# Side-chain chemistry at a minibinder interface with shikimate kinase

This site on shikimate kinase from Georgenia posed a problem of mixed chemistry. Its helices and loops presented hydrophobic side chains beside charged groups and exposed backbone. A binder had to cover the nonpolar surface without cutting the polar groups off from water or other partners.

Target sequence: MSTPTENRPVTPSDGADAPALVLVGPPGSGKSTVGERLAAGLGVPMTDTDAVLAEQAGRSIGELFIDVGEERFRELEHAVVAEAFAHPGILVLGSGAVEGGTALLEQYRAQGGTVVFLDVSLAAGMPRVGLNAPRTVTLGSPRAQFSSMAEQRRPLYARHATAVIDTSGLGIDKVVDAVGKLFDKKLI

Starting minibinder, 93 residues: SAEALYADLPPEPRARARQLQAILDELDALAREPKRYSPEELMALIHAAYKEFRAILAELKKHPEAREAYEFLKGDFEFYMDFFMEYFLQLSQ

Here is the predicted structure of the unmutated complex.
């Protein structure tokens, strides 16, 4: 009595070794906070690719980028992103990591994975990233620069999304509730 | 605010903060006229700002009485490093 299934009674890595949920979106969308709150409420792990990259580098991702240049930064970023897709829980994908993670996102979605785009208007997002905060100096037109970046990346977030939540008029608790309702069946 | 924060710094980090201000003013001028500068010139200014921020923070960390100034400037550093990354990526597109 030997069957291929019996000789492989454990299928150890399929669903358990992939995120239950991936969050994407621009800076100021609240991805990291939403991811943390959801993970805490559900008792599951959360991985933020920018935070992992920063921890591995011992410095912020902006510092890392400036120090090693774009090509090396993208190599390091991709390695972190690829590893993150192999683990369960909630995955928060860094705002720029979606560019290098296209193939991984497409594969994840083809396997039935859920990708939520947390969208934000410029008016709502800019205060959240500190564009209105007092600074020791004022730098030129940061609003125009974030507007251009947001418009360039928005189609990429939307392309990979299975659901979109506009966070612009919502407090963090309402965003967490909305995301949770989309995925409560899949997060246990 | 910013002038009050500089007034409370010890002399050496205060001089560095003025140097950083000059570099950021040049980056501000560049942001208003972005086609005046090559990507290499932009990155050189960003590296100079990065270096001065790090030097100020390292010096302030030695002074427990400067804790408030340290935390405020550390917040600025984190903001500007991420901003510089995104800014360079936008201009290189």
């Amino acid at each position: 009595m030997s069957t291929p299934t019996e000789n492989r009674p454990v299928t150890p890595s399929d669903g358990a070794d992939a995120p239950a949920l991936v969050l994407v979106g621009p800076p100021g969308s609240g991805k990291s906070t939403v991811g943390e709150r959801l993970a805490a409420g559900l008792g599951v792990p959360m991985t933020d690719t920018d935070a992992v990259l920063a921890e591995q580098a011992g410095r912020s991702i902006g510092e890392l980028f400036i120090d090693v240049g774009e090509e090396r930064f993208r190599e390091l970023e991709h390695a972190v992103v690829a590893e993150a897709f192999a683990h369960p829980g909630i995955l928060v994908l860094g705002s720029g990591a979606v560019e290098g993670g296209t193939a991984l996102l497409e594969q994840y979605r083809a396997q039935g994975g859920t990708v939520v785009f947390l969208d934000v208007s410029l008016a709502a997002g800019m205060p959240r990233v500190g564009l209105n905060a007092p600074r020791t100096v004022t730098l030129g037109s940061p609003r125009a620069q974030f507007s251009s970046m947001a418009e360039q990346r928005r189609p990429l977030y939307a392309r990979h999304a299975t659901a979109v939540i506009d966070t612009s008029g919502l407090g963090i608790d309402k965003v967490v509730d909305a995301v949770g309702k989309l995925f409560d069946k899949k997060l246990i | 605010s910013a002038e009050a924060l500089y007034a409370d710094l010890p002399p050496e980090p205060r001089a560095r903060a003025r140097q950083l201000q000059a570099i950021l003013d040049e980056l501000d001028a560049l942001a208003r006229e972005p086609k005046r500068y090559s990507p290499e010139e932009l990155m050189a200014l960003i590296h100079a700002a990065y270096k001065e921020f790090r030097a100020i923070l390292a010096e302030l960390k030695k002074h427990p009485e400067a804790r408030e100034a340290y935390e405020f400037l550390k917040g600025d550093f984190e903001f500007y490093m991420d901003f510089f990354m995104e800014y360079f990526l936008q201009l290189s597109q």

All structures and binding effects described here came from prediction, and none was measured. Each variant was built on the best design so far, the incumbent, and compared with it. Mutations were always in the binder.

## 1. Alanine 2 to glutamate

Alanine 2, in the binder's N-terminal loop, rested against target Thr136. With glutamate there, computed binding went down sharply, and the starting design remained the incumbent. The variant could not be placed reliably on the target. A longer, charged side chain may have been hard to accommodate beside Thr136, though this small contact hardly explained so large a loss.

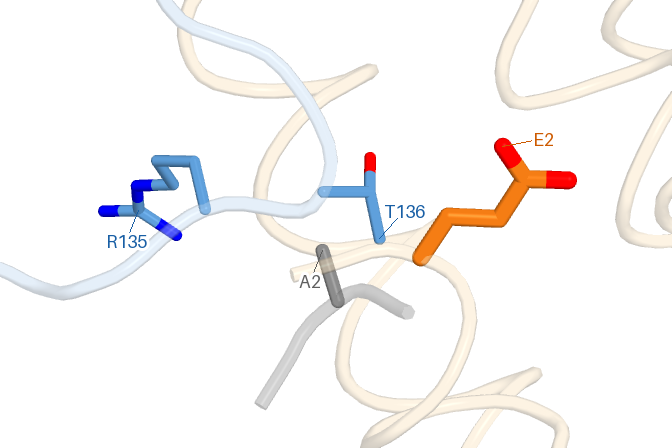
Alanine 2 to glutamate is laid onto the earlier pose, with the old side chain in gray, the new one in orange, and target Arg135 and Thr136 in blue. Dashes in these pictures mark polar contacts in a single prediction; the text goes by what most predictions agree on, which may be fewer bonds.

## 2. Arginine 54 to lysine

In binder helix 2, arginine 54 only grazed target Glu63. Lysine left computed binding about the same and was not kept. It found no consistent partner, and binder Phe72 lost contact with target Arg135. Exchanging one cation for another at a marginal contact probably changed little.

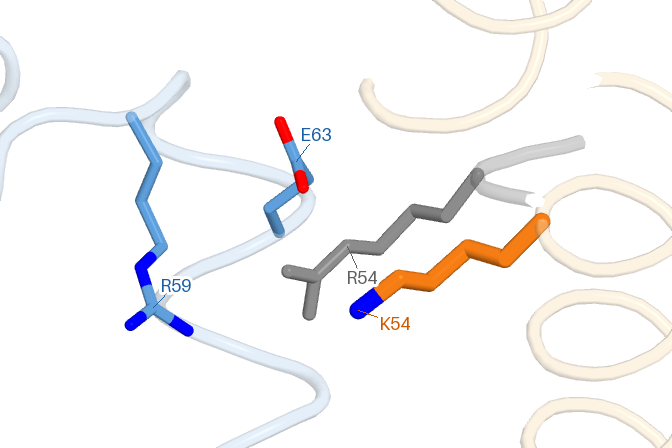
Arginine 54 to lysine is shown near target Arg59 and Glu63.

## 3. Isoleucine 46 to tyrosine, aspartate 76 to tryptophan, phenylalanine 83 to serine

Isoleucine 46 in helix 2 touched target Ile66. In helix 3, aspartate 76 formed a salt bridge with target Arg135 and hydrogen bonds to Thr136, while phenylalanine 83 lay against target Leu139, Pro142 and Gln145.

Computed binding went down steeply, leaving the incumbent in place. No dependable complex emerged. Crowding by the new rings, lost polar bonds and lost hydrophobic cover were all plausible causes.

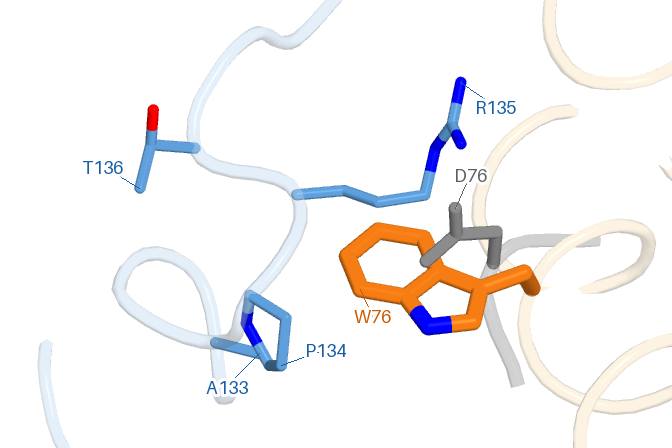
Aspartate 76 to tryptophan is shown with target Ala133, Pro134, Arg135 and Thr136.

## 4. Tyrosine 6 to arginine, tyrosine 50 to arginine, arginine 54 to leucine

Tyrosine 6 in the N-terminal loop contacted target Thr136. Tyrosine 50 in helix 2 leaned on target Ile66 and hydrogen-bonded to Glu63, which binder Arg54 only brushed.

These mutations sent computed binding far down and were discarded. The binding arrangement became uncertain. Removing the aromatic ring beside target Ile66 may have mattered, but that change was not isolated.

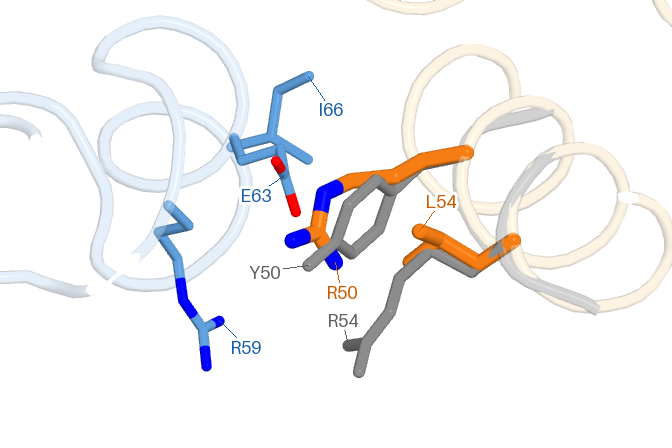
Tyrosine 50 to arginine and arginine 54 to leucine are laid onto the earlier pose near target Arg59, Glu63 and Ile66.

## 5. Leucine 5 to serine, phenylalanine 83 to aspartate, tyrosine 87 to serine

Loop residue leucine 5 touched target Thr136. In helix 3, phenylalanine 83 covered target Leu139, Pro142 and Gln145, and tyrosine 87 also met that glutamine.

Computed binding went down by a wide margin, and the incumbent stayed. The model offered no trustworthy placement. Each mutation replaced a large side chain with a small polar one, probably leaving too little nonpolar surface to bury.

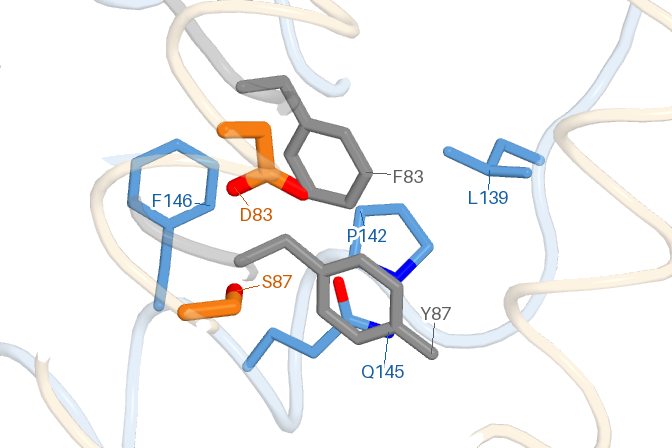
Phenylalanine 83 to aspartate and tyrosine 87 to serine are laid onto the earlier pose beside target Leu139, Pro142, Gln145 and Phe146.

## 6. Methionine 85 to arginine

Methionine 85 in helix 3 sat on a target patch formed by Ile61, Gly62, Phe65 and Phe73. Computed binding held roughly steady with arginine, which was not adopted.

The arginine still reached target Ile61, Phe65 and Phe73, although it approached the like charge of Arg153. Its aliphatic stem probably stood in for methionine.

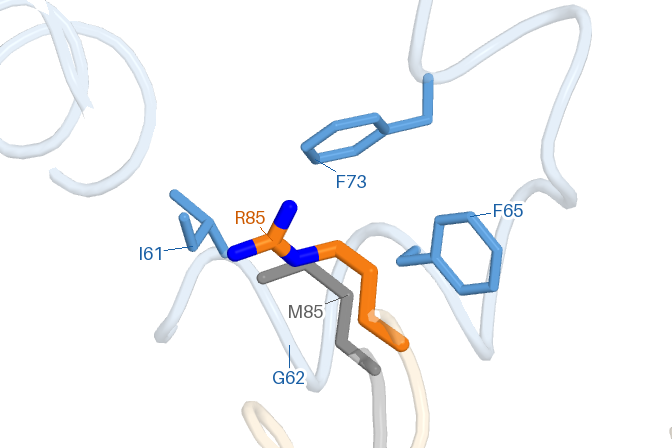
Methionine 85 to arginine is shown against target Ile61, Gly62, Phe65 and Phe73.

## 7. Leucine 24 to tyrosine, tyrosine 80 to asparagine, glutamine 90 to methionine

Leucine 24 in helix 1 touched target Val137. In helix 3, tyrosine 80 contacted target Val137 and Leu139 and bonded to the Val137 backbone. Glutamine 90 lay along target Gln145, Ser148 and Met149.

Computed binding was essentially unchanged, so the incumbent stood. The binder shifted, with its Tyr24 losing steady contact and its Asn80 only skimming target Arg143. Binder Met90 settled among target Pro26, Pro27, Ser95, Ala150, Arg153 and Tyr157. This new packing may have offset the losses.

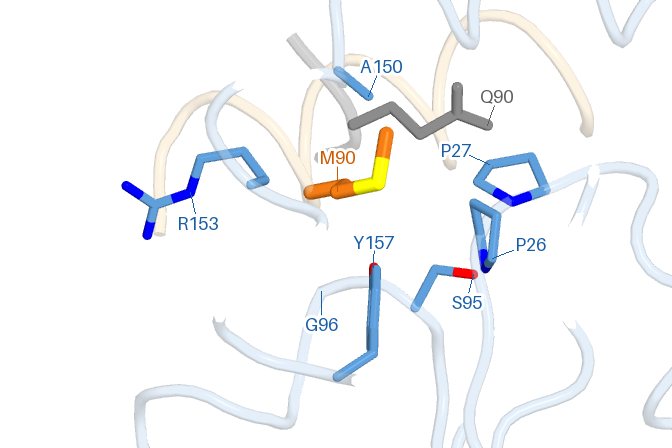
Glutamine 90 to methionine is shown near target Pro26, Pro27, Ala150, Arg153 and Tyr157, with the old binder laid onto the new pose.

## 8. Tyrosine 50 to aspartate, aspartate 76 to leucine, phenylalanine 77 to aspartate

Tyrosine 50 and phenylalanine 77, on helices 2 and 3, both contacted target Glu63, and the tyrosine also met Ile66. Aspartate 76 made polar bonds to target Arg135 and Thr136.

Computed binding went down heavily, and the variant was dropped without yielding a reliable complex. The new carboxylates may have repelled target Glu63, while leucine could not preserve the salt bridge.

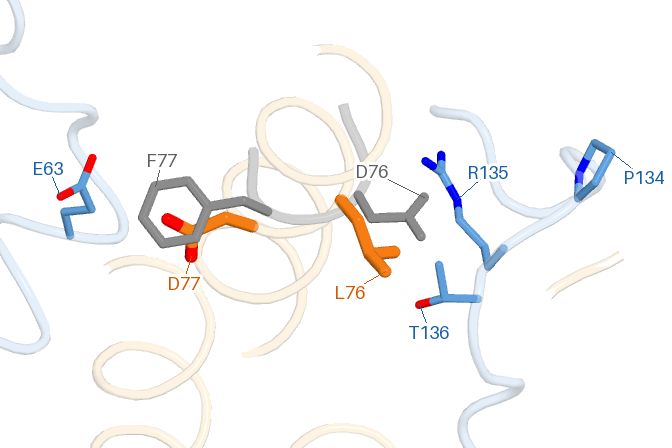
Aspartate 76 to leucine and phenylalanine 77 to aspartate are laid onto the earlier pose near target Glu63, Pro134, Arg135 and Thr136.

## 9. Isoleucine 46 to valine

Isoleucine 46 faced target Ile66 from helix 2, and valine shortened it by one carbon. Computed binding went up greatly, and this variant became the incumbent.

Valine kept the contact. Binder Met43 joined it on target Ile66, and binder Ser92 gained a hydrogen bond to target Glu70. Meanwhile, binder Ala2 and Asp28 left target Thr136 and Gly140, respectively, and binder Tyr50 lost its hydrogen bond to target Glu63. The smaller branched side chain may have let helix 2 seat better around Ile66.

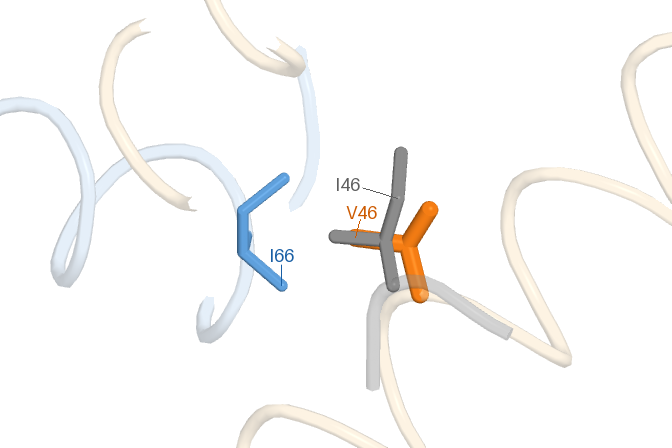
Isoleucine 46 to valine is shown facing target Ile66.

## 10. Aspartate 28 to glutamate, tyrosine 50 to phenylalanine, phenylalanine 88 to serine

Aspartate 28 in helix 1 lightly touched target Val137 and Thr138. Tyrosine 50 covered target Glu63, Ile66 and Asp67, and phenylalanine 88 in helix 3 met target Phe65.

Computed binding went down, and the mutations were set aside. In a shifted complex, the glutamate reached target Pro142, the new phenylalanine kept only Ile66, and the serine stayed against Phe65. Binder Met43 and Val46 both came off target Ile66. That loss probably outweighed a new salt bridge from binder Arg54 to target Asp67.

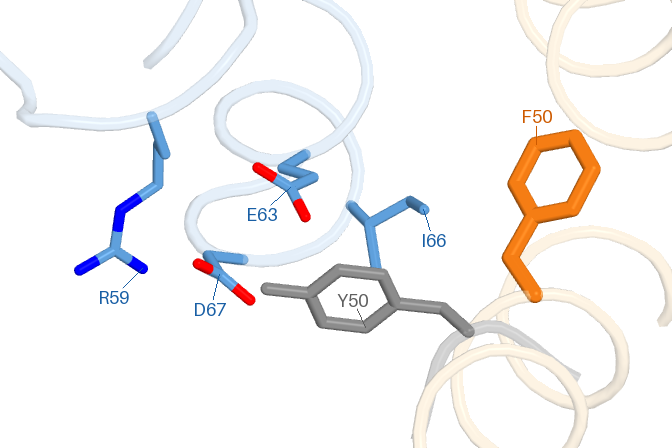
Tyrosine 50 to phenylalanine is shown with target Arg59, Glu63, Ile66 and Asp67.

## 11. Alanine 31 to isoleucine, aspartate 76 to threonine, glutamate 86 to arginine

Alanine 31 in helix 1 scarcely reached target Gly140. On helix 3, aspartate 76 and glutamate 86 formed salt bridges with target Arg135 and Arg153, respectively.

Computed binding stayed about level, and the incumbent was retained. The isoleucine met target Pro142, the threonine grazed Asn132 and Pro134, and the arginine lay against Pro27 and Met149. Either the salt bridges contributed little or new contacts compensated for them.

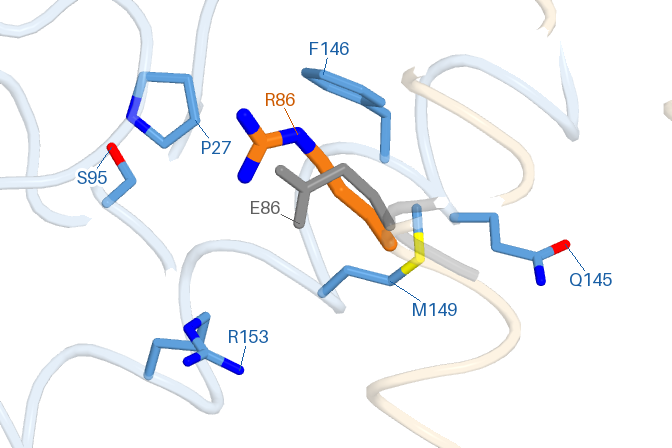
Glutamate 86 to arginine is shown near target Pro27, Phe146, Met149 and Arg153.

## 12. Methionine 43 to tyrosine

Methionine 43 in helix 2 rested on target Ile66. Tyrosine made no appreciable difference to computed binding, so the incumbent kept methionine.

The tyrosine contacted target Ile66 and Gly69 and hydrogen-bonded to their backbone, while binder Arg54 lost its salt bridge to target Glu63. The new bonds may only have repaid the cost of displacing water.

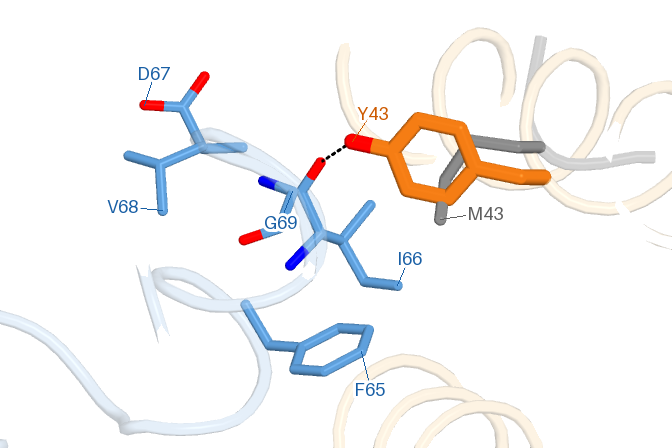
Methionine 43 to tyrosine is shown beside target Phe65 through Gly69.

## 13. Arginine 54 to isoleucine, phenylalanine 72 to tyrosine, tyrosine 87 to threonine

Arginine 54 paired with target Glu63, close to the like charge of Arg59. In helix 3, phenylalanine 72 and tyrosine 87 made glancing contact with target Pro134 and Gln145, respectively.

The combination drove computed binding far down and was rejected. No convincing complex was predicted, and the earlier contacts did not explain the size of the loss. Placing beta-branched residues in the helices might have disturbed the binder itself.

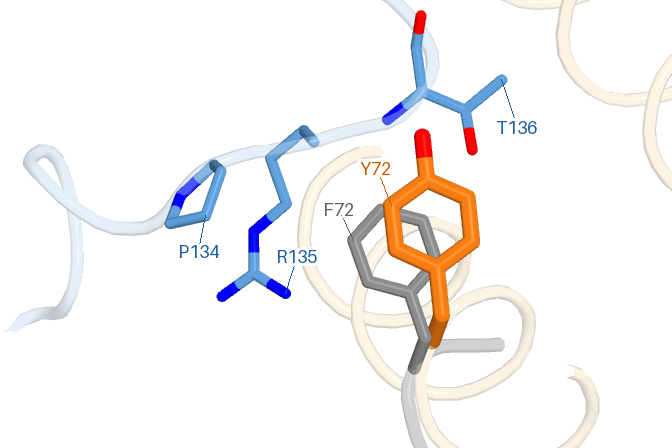
Phenylalanine 72 to tyrosine is laid onto the earlier pose near target Pro134, Arg135 and Thr136.

## 14. Serine 38 to proline

Serine 38 lay in the loop before helix 2, without a stable target contact. Computed binding hardly moved, and the incumbent was unchanged. Proline likewise stayed clear of the target, although the salt bridge from binder Arg54 to target Glu63 disappeared. The loop apparently tolerated a more restricted backbone.

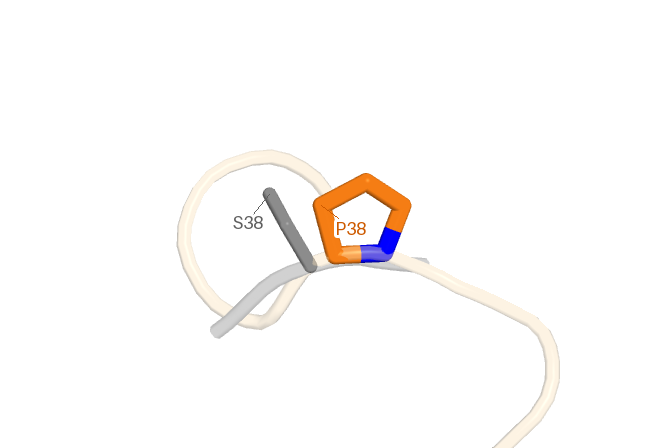
Serine 38 to proline is shown with no target residue near enough to draw.

## 15. Histidine 47 to arginine, phenylalanine 72 to methionine, methionine 85 to lysine

Histidine 47 in helix 2 contacted target Ile66 and Asp67. Phenylalanine 72 brushed target Pro134, and methionine 85 covered target Ile61, Gly62, Phe65 and Phe73.

With these mutations computed binding went down, and none was kept. The arginine touched target Ile66 and bonded to its backbone, the new methionine reached Thr136, and the lysine retained its predecessor's contacts. Binder Met81 lost target Ile66. That loss or a charge on the nonpolar patch may have contributed, although arginine at position 85 had been tolerated.

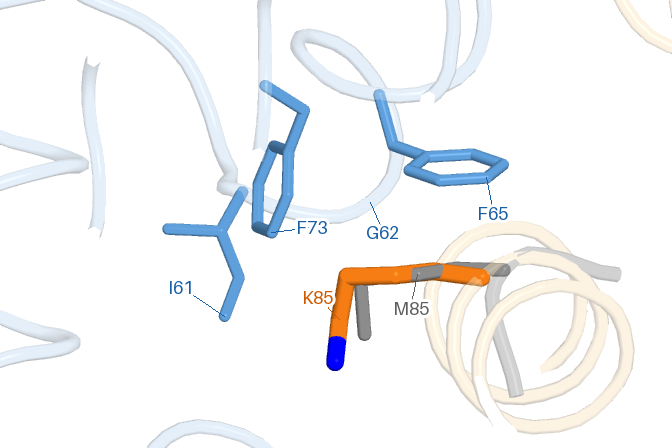
Methionine 85 to lysine is shown against target Ile61, Gly62, Phe65 and Phe73.

## 16. Glutamine 90 to serine

Near the end of helix 3, glutamine 90 hydrogen-bonded to target Ser148 and touched Met149. Serine gave much the same computed binding and was not carried forward. It kept only the Met149 contact, suggesting that the hydrogen bond was dispensable.

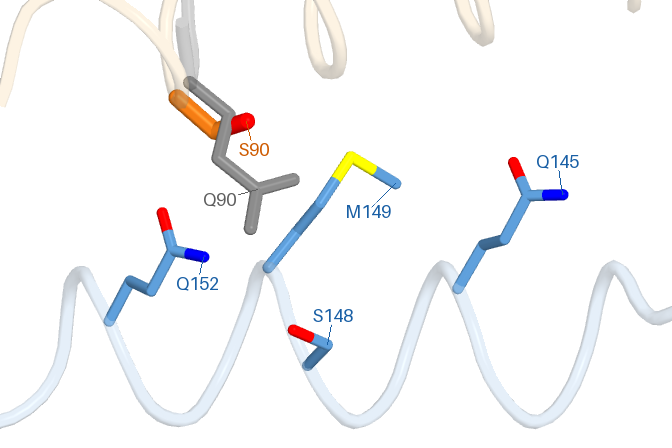
Glutamine 90 to serine is shown with target Gln145, Ser148, Met149 and Gln152.

## 17. Serine 38 to proline, methionine 43 to tyrosine, methionine 85 to alanine

Serine 38 had no regular partner, methionine 43 touched target Ile66, and methionine 85 spanned target Ile61, Gly62, Phe65 and Phe73. Computed binding went up, and all three mutations entered the new incumbent.

The proline remained off the interface. The tyrosine again contacted target Ile66 and Gly69 and bonded to their backbone, while the alanine touched only Phe65. Since proline and tyrosine had each been neutral alone, the gain probably came from alanine or from the mutations acting together. Less bulk at position 85 may have eased the fit, but alanine was never tried alone.

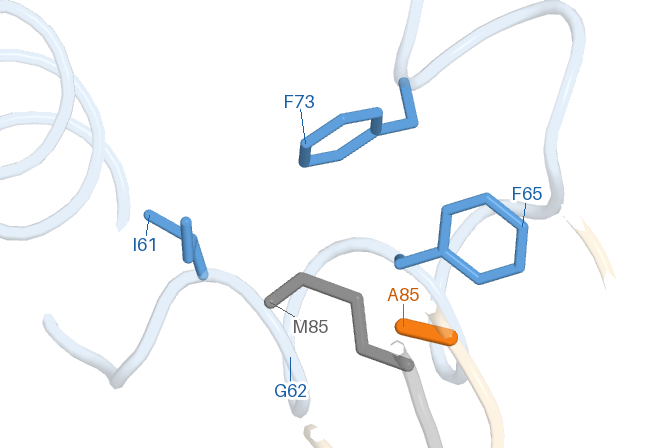
Methionine 85 to alanine is shown with target Ile61, Gly62, Phe65 and Phe73.

## 18. Aspartate 76 to glutamate

In this incumbent, aspartate 76 on helix 3 formed a salt bridge with target Arg143. Lengthening it left computed binding about where it was, and aspartate was retained. Glutamate made the same bridge, presumably because the flexible side chains absorbed the extra length.

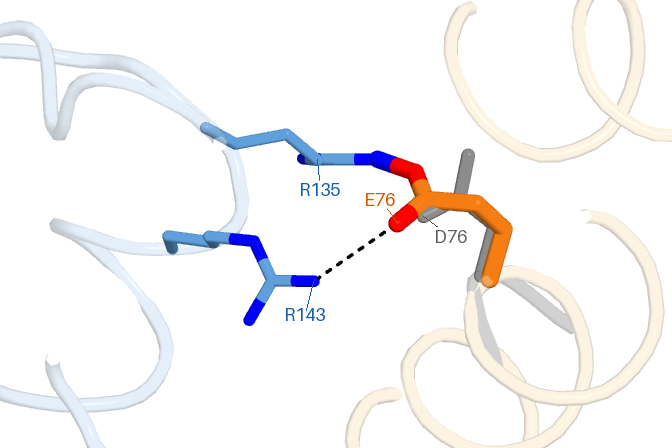
Aspartate 76 to glutamate is shown near target Arg135 and Arg143.

## The resulting design and what the target favored

Variant 17 was the best overall, with computed binding far above that of the start. It carried serine 38 to proline, methionine 43 to tyrosine, isoleucine 46 to valine and methionine 85 to alanine.

Final sequence: SAEALYADLPPEPRARARQLQAILDELDALAREPKRYPPEELYALVHAAYKEFRAILAELKKHPEAREAYEFLKGDFEFYMDFFAEYFLQLSQ

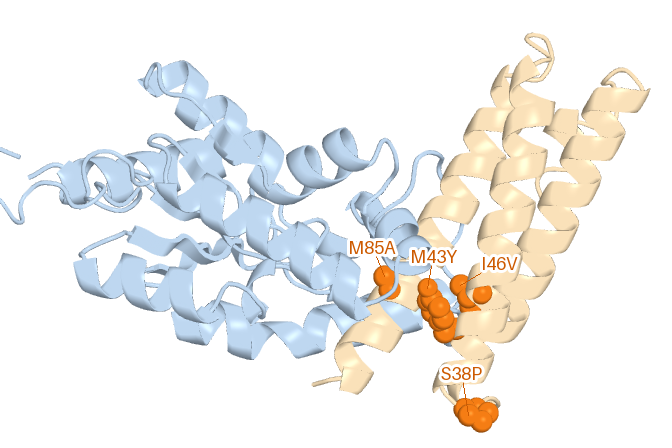
The final complex is shown with the target in pale blue, the binder in pale orange, and side chains that differ from the start as orange spheres.

The predictions favored close nonpolar cover of target Ile66 and Phe65. Binder Tyr43, Val46, His47, Tyr50, Met81 and Phe88 surrounded the isoleucine, while binder Ala85, Phe88 and Leu89 met the phenylalanine. The clearest preference was for a small branched side chain at position 46. Tyrosine at 43 and alanine at 85 were favored as part of a combination with proline at 38.

On the other side of the interface, binder Phe79, Tyr80, Phe83 and Tyr87 together gave aromatic cover to target Pro142, Phe146 and Met149. Binder Lys51, Arg54, Asp76 and Glu86 paired with target Asp67, Glu63, Arg143 and Arg153, respectively. Salt bridges appeared more negotiable than packing, since several disappeared in variants with unchanged computed binding.

The predictions disfavored variants that uncovered target Ile66, as well as glutamate at binder position 2. They also disfavored combinations that replaced the binder's aromatics at 50, 77, 83, 87 or 88 with small polar or charged residues, although those mutations were never isolated. The favored binder kept these rings and used compact side chains at 46 and 85, opposite target Ile66 and Phe65.